Side-chain replacements in an antibody against biotin carboxyl carrier protein

The target is the biotin carboxyl carrier protein subunit of acetyl-CoA carboxylase from Gammaproteobacteria.

Target sequence: HRTHHVASHQADASSGTVKAPMDGAIVEVRVQAGEHVSKGQLLLVLEAMKMEQPLTAGIDGIIKHVRVMAGDQVRNRQVLLEIE

The starting design is an antibody Fv with heavy (HC) and light (LC) chains: VH: DVQLQESGPSLVKPSQTLSLTCSVTGDLVKDRLWSWIRKFPGNRLEYMGFVNSLGNTYYNPSLKSRISITRDTSKNQYYLDLNSVTTEDTATYYCANQSLKYWGQGTLVTVSA VL: DIVLTQSPATLSVTPGNSVSLSCRASQSIEDLLHWYQQKSHESPRLLIKYADQLMSGIPSRFSGSGSGTDFTLSINSVETEDFGMYFCQQSYEAPWTFGGGTKLEIK

This is the structural model for those sequences.
């Protein structure tokens, strides 16, 4: 048996909920309510520990609720936006 | 800091197309989502639509087949075209960023014969 | 579309007094409600995001409260520079919509 280094960053819960993977600051938000997005599309960027973390869509869908703006401080697991 | 400035004609005749330009400095049009909003006489605000970083658009259903939002990333500008205008389209038109934190100064467009 | 109803339409106040402006949504919008000030011949200015989060540079006499359908903007000890229009805006779902505004005027 072997160990793979493939990290799953996707919260493939079919709900389309995007949560902060750690505490940090929102650097930018690239999407808005009403926008159609594709799985893998960059939605927003979080800065944590002096590194930028791109957060991407886990499903195709339409952005429903965007709960953050650039400059916001967020906590681990905080809901940032929702896709339907 | 991001600055936006609307430009275009202040008078448009009915049935013609209203065309406006938003010039952006301090950020790149190609990288963000950009909005158009208008304010009617009597202080009613209407969100018109956006163009996103992929060039895809959203239009308020109230404007459906009359509105087009486009961009020219080489000029760092994006545009509003509103077709078949009537006097009811007389308004001050604003461009704005994604969060509606940064707005242009606004440009009054009068639709009159 | 989500309708935002602002009341009163006009609010006359003597400087130094405190006021509250109401915004009611036609359905729950959680806390995705934002407040703007617009003075004559100026662009709207974002005062408060997400119902109660005061924007940097906005005087502390402004505050917001509410969630769901019922929201309030409060101005403690109104100053003369506060007169103008106030709008609420929801970002809960497209199309984004604005309230009809409250005009804050002297006396």
């Amino acid at each position: 048996h072997r160990t793979h280094h493939v990290a799953s960053h996707q919260a493939d819960a079919s709900s389309g909920t995007v949560k902060a993977p750690m505490d940090g600051a929102i650097v930018e938000v690239r999407v808005q309510a009403g926008e159609h997005v594709s799985k893998g599309q960059l939605l927003l960027v979080l800065e944590a520990m002096k590194m930028e973390q791109p957060l991407t869509a886990g499903i195709d869908g339409i952005i429903k609720h965007v709960r953050v703006m650039a400059g916001d401080q967020v906590r681990n697991r905080q809901v940032l936006l929702e896709i339907e | 800091d991001v600055q936006l400035q609307e430009s275009g004609p202040s008078l448009v005749k009915p049935s013609q197309t209203l065309s406006l330009t938003c010039s952006v400095t301090g950020d790149l049009v190609k990288d963000r989502l950009w909005s158009w909003i208008r304010k009617f006489p009597g202080n009613r605000l209407e969100y018109m639509g956006f163009v996103n970083s992929l060039g895809n658009t959203y239009y308020n259903p109230s404007l459906k087949s009359r509105i087009s939002i486009t961009r020219d990333t080489s000029k760092n500008q994006y545009y509003l075209d509103l077709n078949s205008v009537t006097t009811e389209d007389t308004a001050t038109y604003y461009c704005a960023n994604q969060s509606l934190k940064y707005w242009g100064q606004g440009t009054l467009v009068t639709v009159s014969a | 579309d989500i309708v935002l109803t602002q009341s009163p339409a006009t609010l006359s106040v003597t400087p130094g007094n405190s006021v509250s402006l109401s915004c009611r949504a036609s359905q729950s919008i959680e806390d995705l409600l934002h407040w703007y000030q617009q003075k004559s011949h100026e662009s709207p200015r974002l005062l408060i995001k997400y119902a109660d989060q005061l924007m940097s540079g906005i005087p502390s006499r402004f505050s917001g409260s509410g969630s769901g359908t019922d929201f309030t903007l409060s101005i403690n000890s109104v100053e003369t520079e506060d007169f103008g229009m106030y709008f609420c805006q929801q970002s809960y779902e497209a199309p984004w919509t604005f309230g009809g505004g409250t005009k804050l005027e002297i006396k």

Numbering runs sequentially along each chain, not by an antibody scheme. All structures and outcomes here are model predictions, untested by experiment.

The HC sits over the target's strand and loop from Glu28 to Glu35, with several side chains gathered around Gln32. The LC covers a neighboring stretch, target His65 to Asp72. Each trial is compared with the reference, the best design so far.

Trial 1. The replacements are HC F50R and HC L54T. In CDR-H2, Phe50 rests against target Gln32 and Glu35, and Leu54 against target Gln41. With both changes, the binder is predicted to bind about as before, so neither is kept. Arg50 hydrogen-bonds to Gln32 and forms a salt bridge with Glu35, while Thr54 has no lasting contact. A gain and a loss may cancel, or both may matter little.

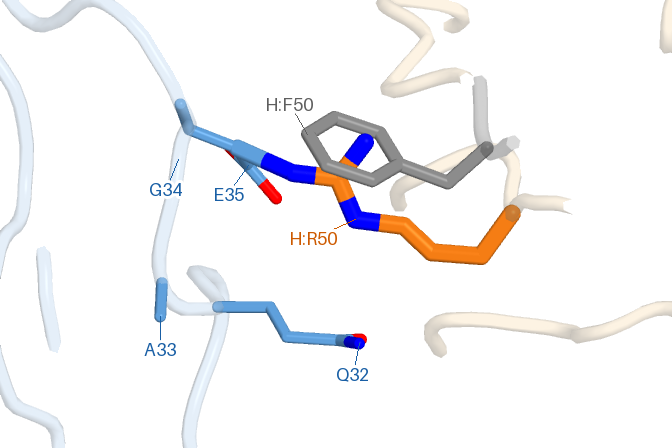
HC F50R is shown with target Gln32 to Glu35, with the old side chain gray, the new one orange and target residues blue. These views use one predicted model apiece and draw its polar contacts as dashes; the text counts only contacts that most of the models share.

Trial 2. HC Q98E is paired with LC L32Y. Gln98, in CDR-H3, hydrogen-bonds to the backbone of target Val31 and, through its own backbone, to target Gln32. Leu32, in CDR-L1, lies against target Arg67. My read of the prediction is a large loss in affinity, and the reference stands. The model cannot place this variant reliably. Glutamate cannot donate a side-chain hydrogen bond as glutamine does, and tyrosine may be too bulky, but their effects cannot be separated.

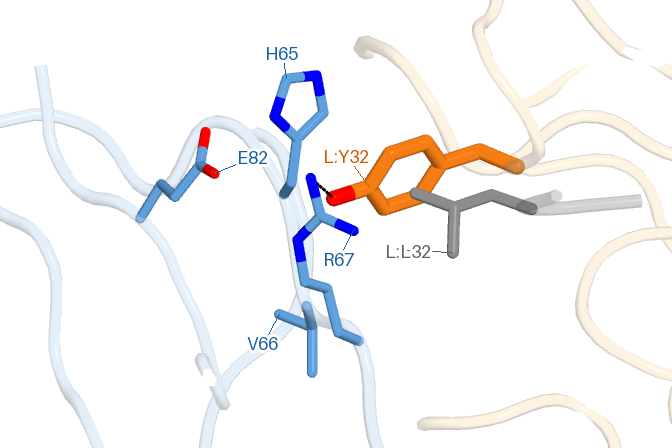
LC L32Y is shown with target His65, Val66, Arg67 and Glu82.

Trial 3. LC L32T alone changes the leucine beside target Arg67. With it in place, the target is predicted to be engaged far less well, and Leu32 stays. Again no dependable binding position emerges. Short, polar threonine probably cannot supply leucine's nonpolar contact.

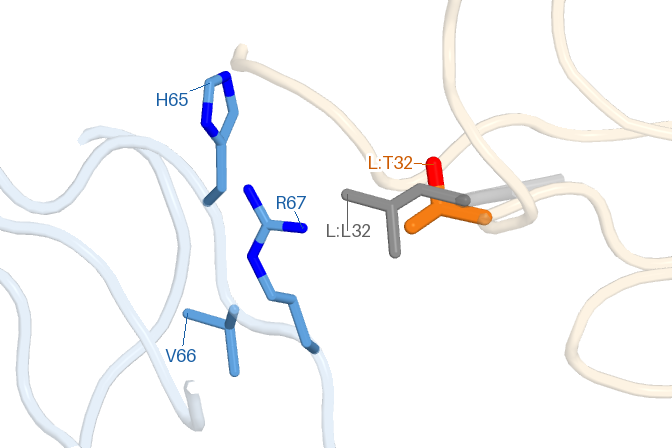
LC L32T is shown with target His65, Val66 and Arg67.

Trial 4. HC R32N replaces a CDR-H1 arginine that forms a salt bridge with target Glu28 and lies near target Arg30. According to the prediction, this variant binds better, and it becomes the reference. Asn32 only grazes target Glu28, Val29 and Arg30. Relieving repulsion between the two arginines probably outweighs the lost salt bridge, so judge a charge by all its neighbors.

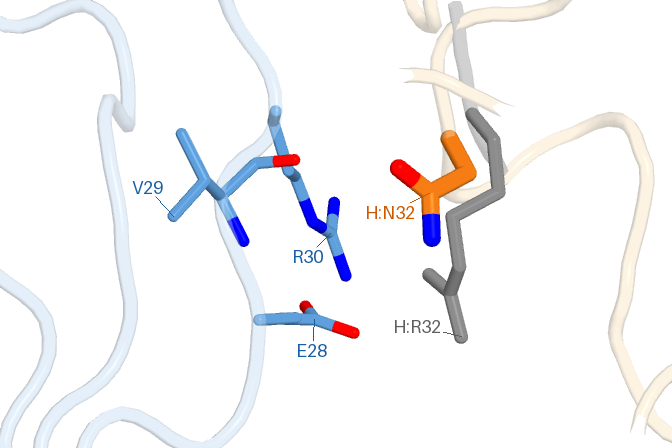
HC R32N is shown with target Glu28, Val29 and Arg30.

Trial 5. LC A94S and LC W96Y both fall in CDR-L3. Ala94 brushes target Ala33 and Gly34, and Trp96 leans on target Gln32. The pair gives a stronger predicted binder, and both are carried forward. Ser94 and Tyr96 touch the same residues as their predecessors, so the contacts do not explain the gain or assign it to either change.

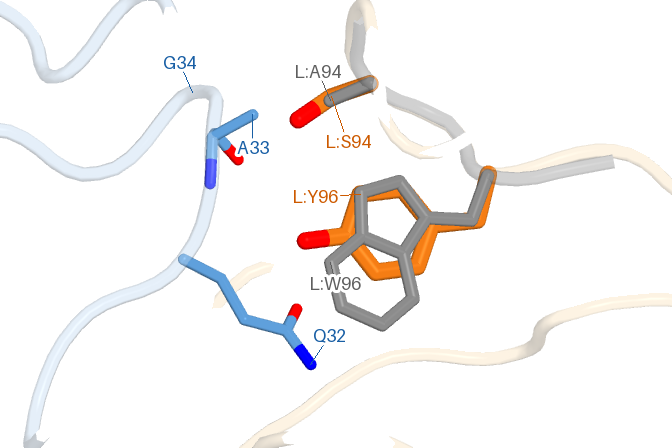
LC W96Y and LC A94S are shown with target Gln32, Ala33 and Gly34.

Trial 6. HC L100F enlarges a CDR-H3 residue that scarcely reaches target Gln32. Were the binder to take it on, the expected result would be no real change in binding, so Leu100 remains. Phe100 is equally peripheral, although LC Tyr96 gains a hydrogen bond to the backbone of target Ala33. The extra bulk seems to find little to pack against on the target.

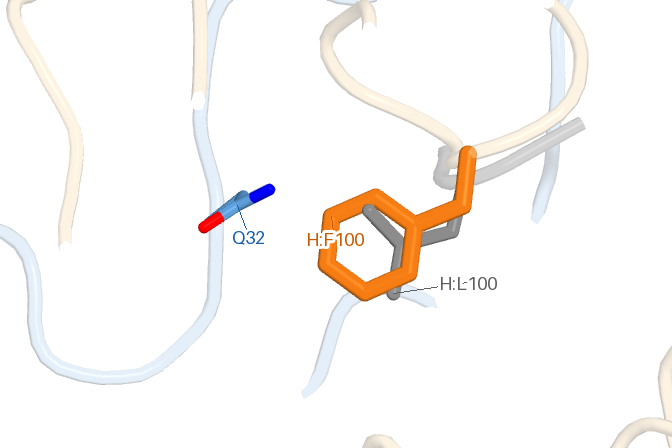
HC L100F is shown with target Gln32.

Trial 7. HC F50L replaces the ring lying against target Gln32 and Glu35. With it, the binder is predicted to bind much less avidly, and Phe50 is retained. Leu50 still touches Gln32 but loses Glu35, which HC Tyr58 now contacts. Both phenylalanine and the arginine of trial 1 reach Glu35, suggesting that reach matters here more than hydrophobicity.

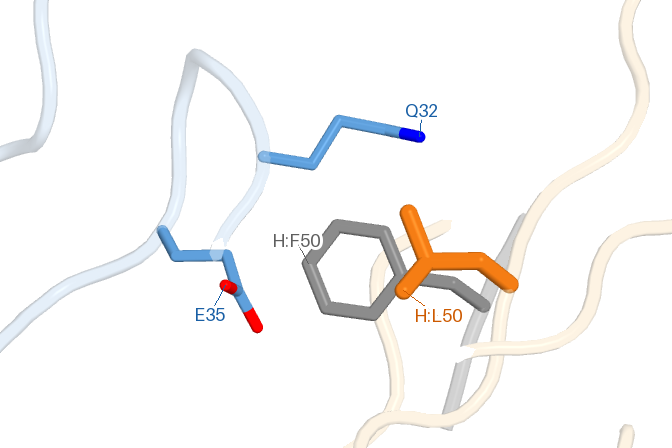
HC F50L is shown with target Gln32 and Glu35.

Trial 8. HC D31V comes with HC N52H. The backbone of Asp31, in CDR-H1, hydrogen-bonds to target Arg30, while Asn52, in CDR-H2, packs against and hydrogen-bonds to target Glu35. I read the prediction as a large drop in affinity, and neither is kept. Yet those contacts survive, and His52 adds a hydrogen bond to the Arg30 backbone. The contacts leave this loss unexplained.

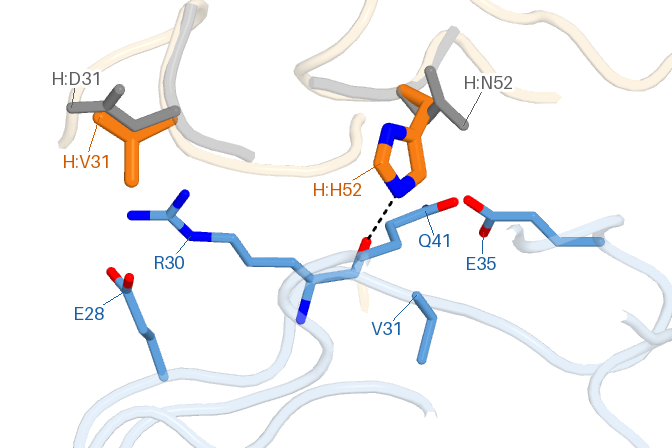
HC N52H and HC D31V are shown with target Glu28, Arg30, Val31, Glu35 and Gln41.

Trial 9. The replacements are LC Y50V and LC E93I. Tyr50, in CDR-L2, spans target Arg67, Val68 and Met69 and hydrogen-bonds to the backbone of Val66 and Val68. Glu93, in CDR-L3, just reaches target Ala33. With these in place, predicted engagement is far worse, and the reference is unchanged. Val50 only skims Arg67, and Ile93 makes no persistent contact. Losing the tyrosine's ring and hydroxyl is the likelier cause, though it is not tested alone.

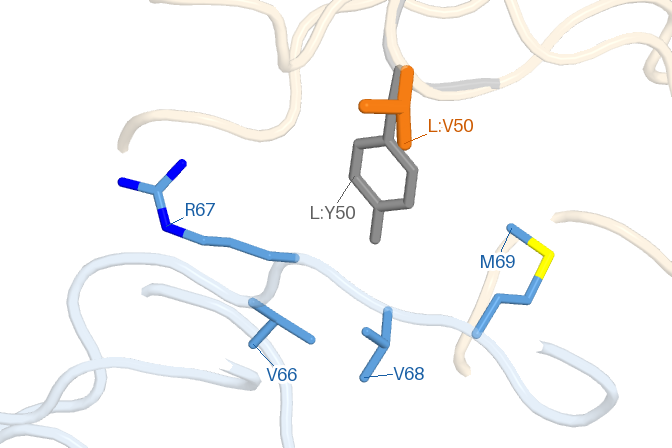
LC Y50V is shown with target Val66 to Met69.

Trial 10. HC Q98N shortens the glutamine that touches target Val29 and hydrogen-bonds to target Val31 and Gln32. According to the prediction, the variant binds much like the reference, which keeps Gln98. Asn98 preserves those hydrogen bonds and adds others to Gln32 and the Val29 backbone. Either amide apparently serves, and more hydrogen bonds need not mean tighter predicted binding.

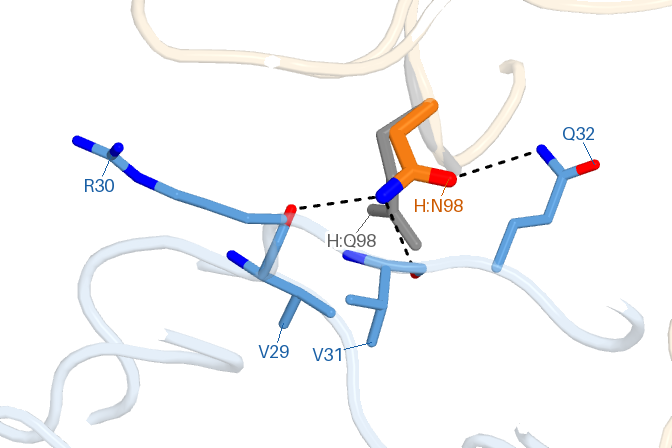
HC Q98N is shown with target Val29 to Gln32.

Trial 11. HC N32L is combined with LC K49N. Asn32 lightly touches target Glu28 to Arg30, while the framework residue Lys49 lies against target Met69 and forms a salt bridge with target Asp72. This variant is a much weaker binder in the model and is set aside. Leu32 meets the charged Glu28, and Asn49 keeps Met69 but loses the salt bridge. LC Leu46 and Tyr50 also lose contact with Met69. Either replacement could be responsible.

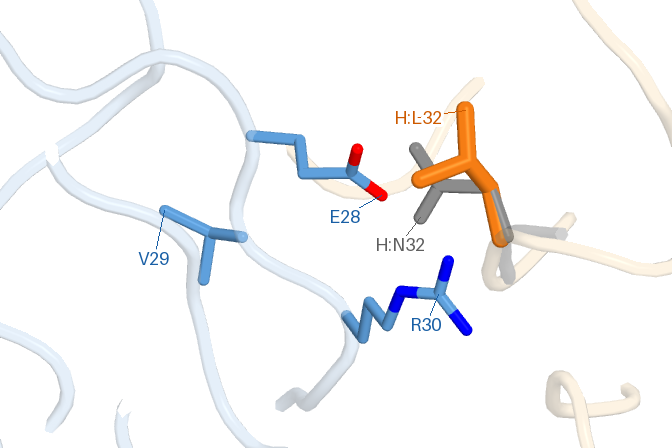
HC N32L is shown with target Glu28, Val29 and Arg30.

Trial 12. The replacements are HC D31N and HC Y58G. Asp31 hydrogen-bonds through its backbone to target Arg30, and Tyr58, in CDR-H2, has no consistent target contact. Were the binder to adopt both, the predicted result would be improved binding, so this becomes the reference. Asn31 keeps the hydrogen bond and also packs against Arg30, while Gly58 stays clear of the target. LC Tyr96 gains a hydrogen bond to the backbone of target Ala33. The fit may have shifted favorably, but neither replacement can be credited alone.

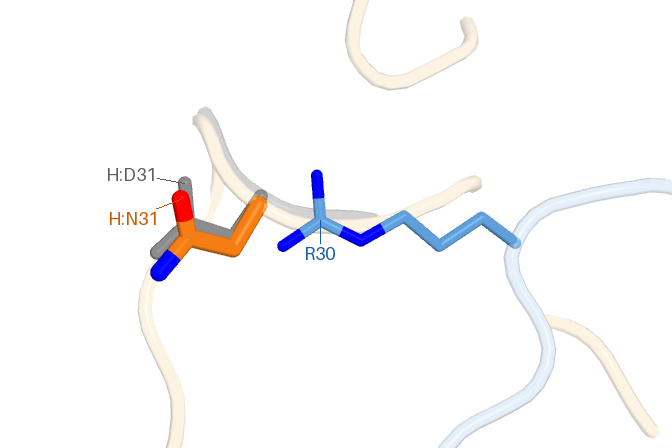
HC D31N is shown with target Arg30.

Trial 13. LC Y96L replaces the tyrosine that contacts target Gln32 and hydrogen-bonds to the Ala33 backbone. With it, the binder is expected to bind about as before, and Tyr96 stays. Leu96 keeps the Gln32 contact without the hydrogen bond, suggesting that neither the ring nor its hydroxyl is essential.

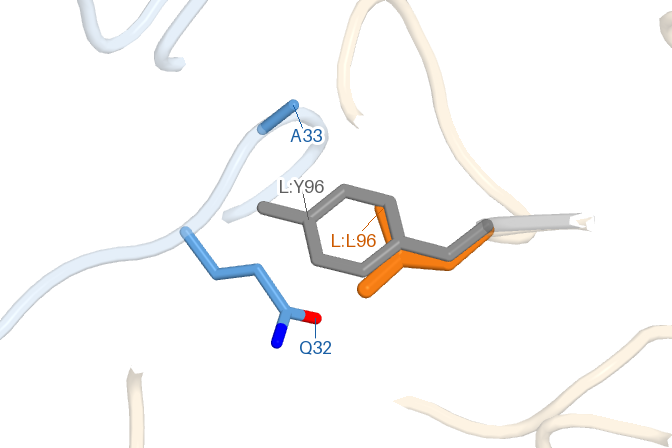
LC Y96L is shown with target Gln32 and Ala33.

Trial 14. HC L33Y changes the CDR-H1 leucine nestled against target Val31 and Gln32. My read is a large loss in predicted affinity, so Leu33 remains. Tyr33 adds contact with target Arg30 and a hydrogen bond to Gln32, but the backbone of HC Gln98 loses its bond to Gln32. The larger ring may crowd this closely surrounded site.

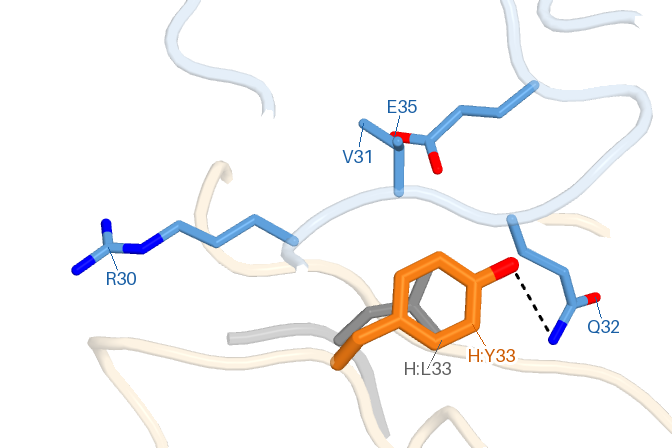
HC L33Y is shown with target Arg30, Val31, Gln32 and Glu35.

Trial 15. LC K49E is paired with LC Y96A. Lys49 contacts target Met69 and Asp72, and Tyr96 contacts target Gln32 and Ala33. With both in place, modelled engagement is far worse, and neither is kept. No reliable complex is predicted. Glu49 would probably repel Asp72, and Ala96 could leave a gap beside Gln32.

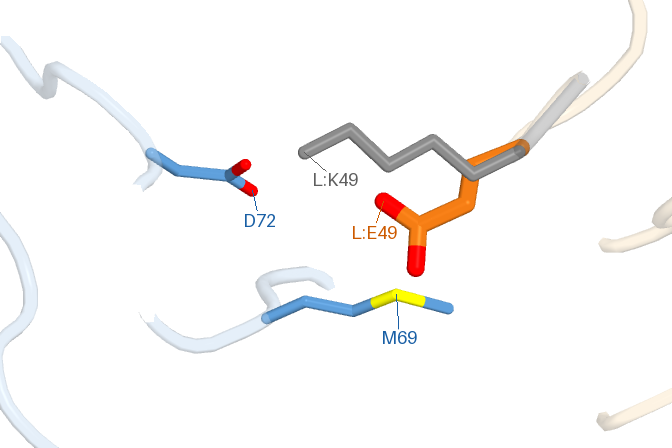
LC K49E, laid onto the earlier design's pose, is shown with target Met69 and Asp72.

Trial 16. The replacements are LC L32M and LC Y50L. Leu32 now rests on target His65, and Tyr50 still lies along target Val66 to Met69. According to the prediction, this variant binds far worse, and the reference holds. Met32 reaches both His65 and Arg67, but Leu50 hardly touches Arg67 and makes no hydrogen bonds to the target. The echo of trial 9 points toward the missing tyrosine, without clearing methionine.

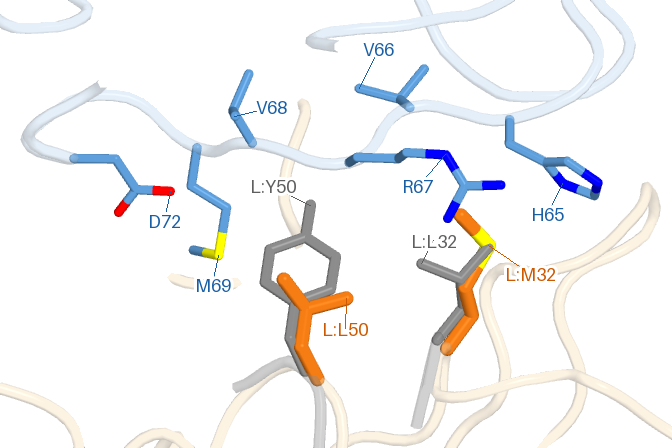
LC Y50L and LC L32M are shown with target His65 to Met69 and Asp72.

Trial 17. HC N31A is combined with HC F50L. Asn31 packs against and hydrogen-bonds to target Arg30, and Phe50 now contacts only target Glu35. The variant is computed to be a much weaker binder and is not kept. Ala31 retains only the backbone hydrogen bond, and Leu50 touches target Gln32 instead of Glu35. Trial 7 suggests that F50L could account for the loss by itself.

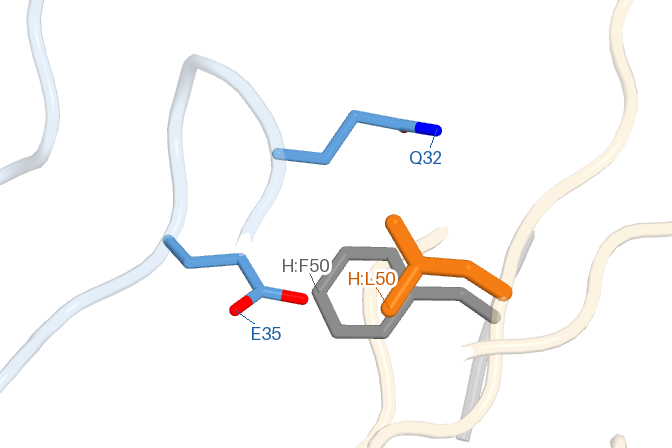
HC F50L is shown with target Gln32 and Glu35.

The best design is the reference from trial 12. It carries HC D31N, R32N and Y58G with LC A94S and W96Y. Its interface is modelled with confidence, and it is predicted to bind far better than the starting design.

Final sequence: VH: DVQLQESGPSLVKPSQTLSLTCSVTGDLVKNNLWSWIRKFPGNRLEYMGFVNSLGNTGYNPSLKSRISITRDTSKNQYYLDLNSVTTEDTATYYCANQSLKYWGQGTLVTVSA VL: DIVLTQSPATLSVTPGNSVSLSCRASQSIEDLLHWYQQKSHESPRLLIKYADQLMSGIPSRFSGSGSGTDFTLSINSVETEDFGMYFCQQSYESPYTFGGGTKLEIK

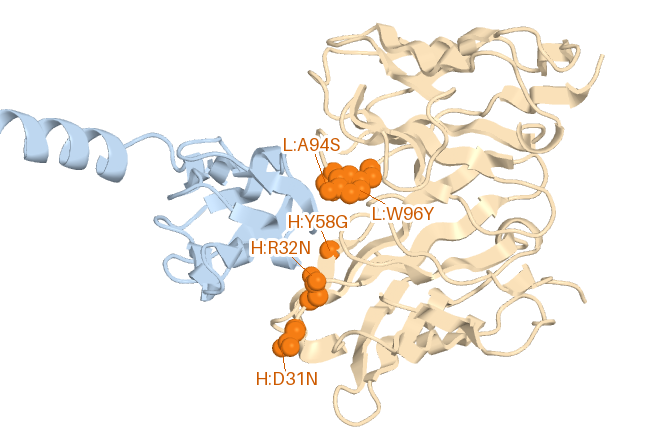
The whole final complex is shown with the target pale blue, the binder pale orange and side chains that differ from the start as orange spheres.

On the HC side, the predictions favor neutral asparagines beside target Arg30, with firmer evidence at position 32 than at 31. Target Val31 and Gln32 suit leucine at HC 33 and an amide at HC 98, with tyrosine or leucine at LC 96. Target Glu35 suits a side chain at HC 50 that reaches it, such as phenylalanine, alongside HC Asn52.

On the LC side, the predictions favor Leu32 near target His65 and Arg67. They also favor Tyr50 along target Val66 to Met69 and Lys49 opposite target Asp72, though these two were only changed alongside other residues. They argue against arginine at HC 32, tyrosine at HC 33, leucine at HC 50 and threonine at LC 32 and, less directly, against an aliphatic side chain at LC 50 or losing the positive charge at LC 49.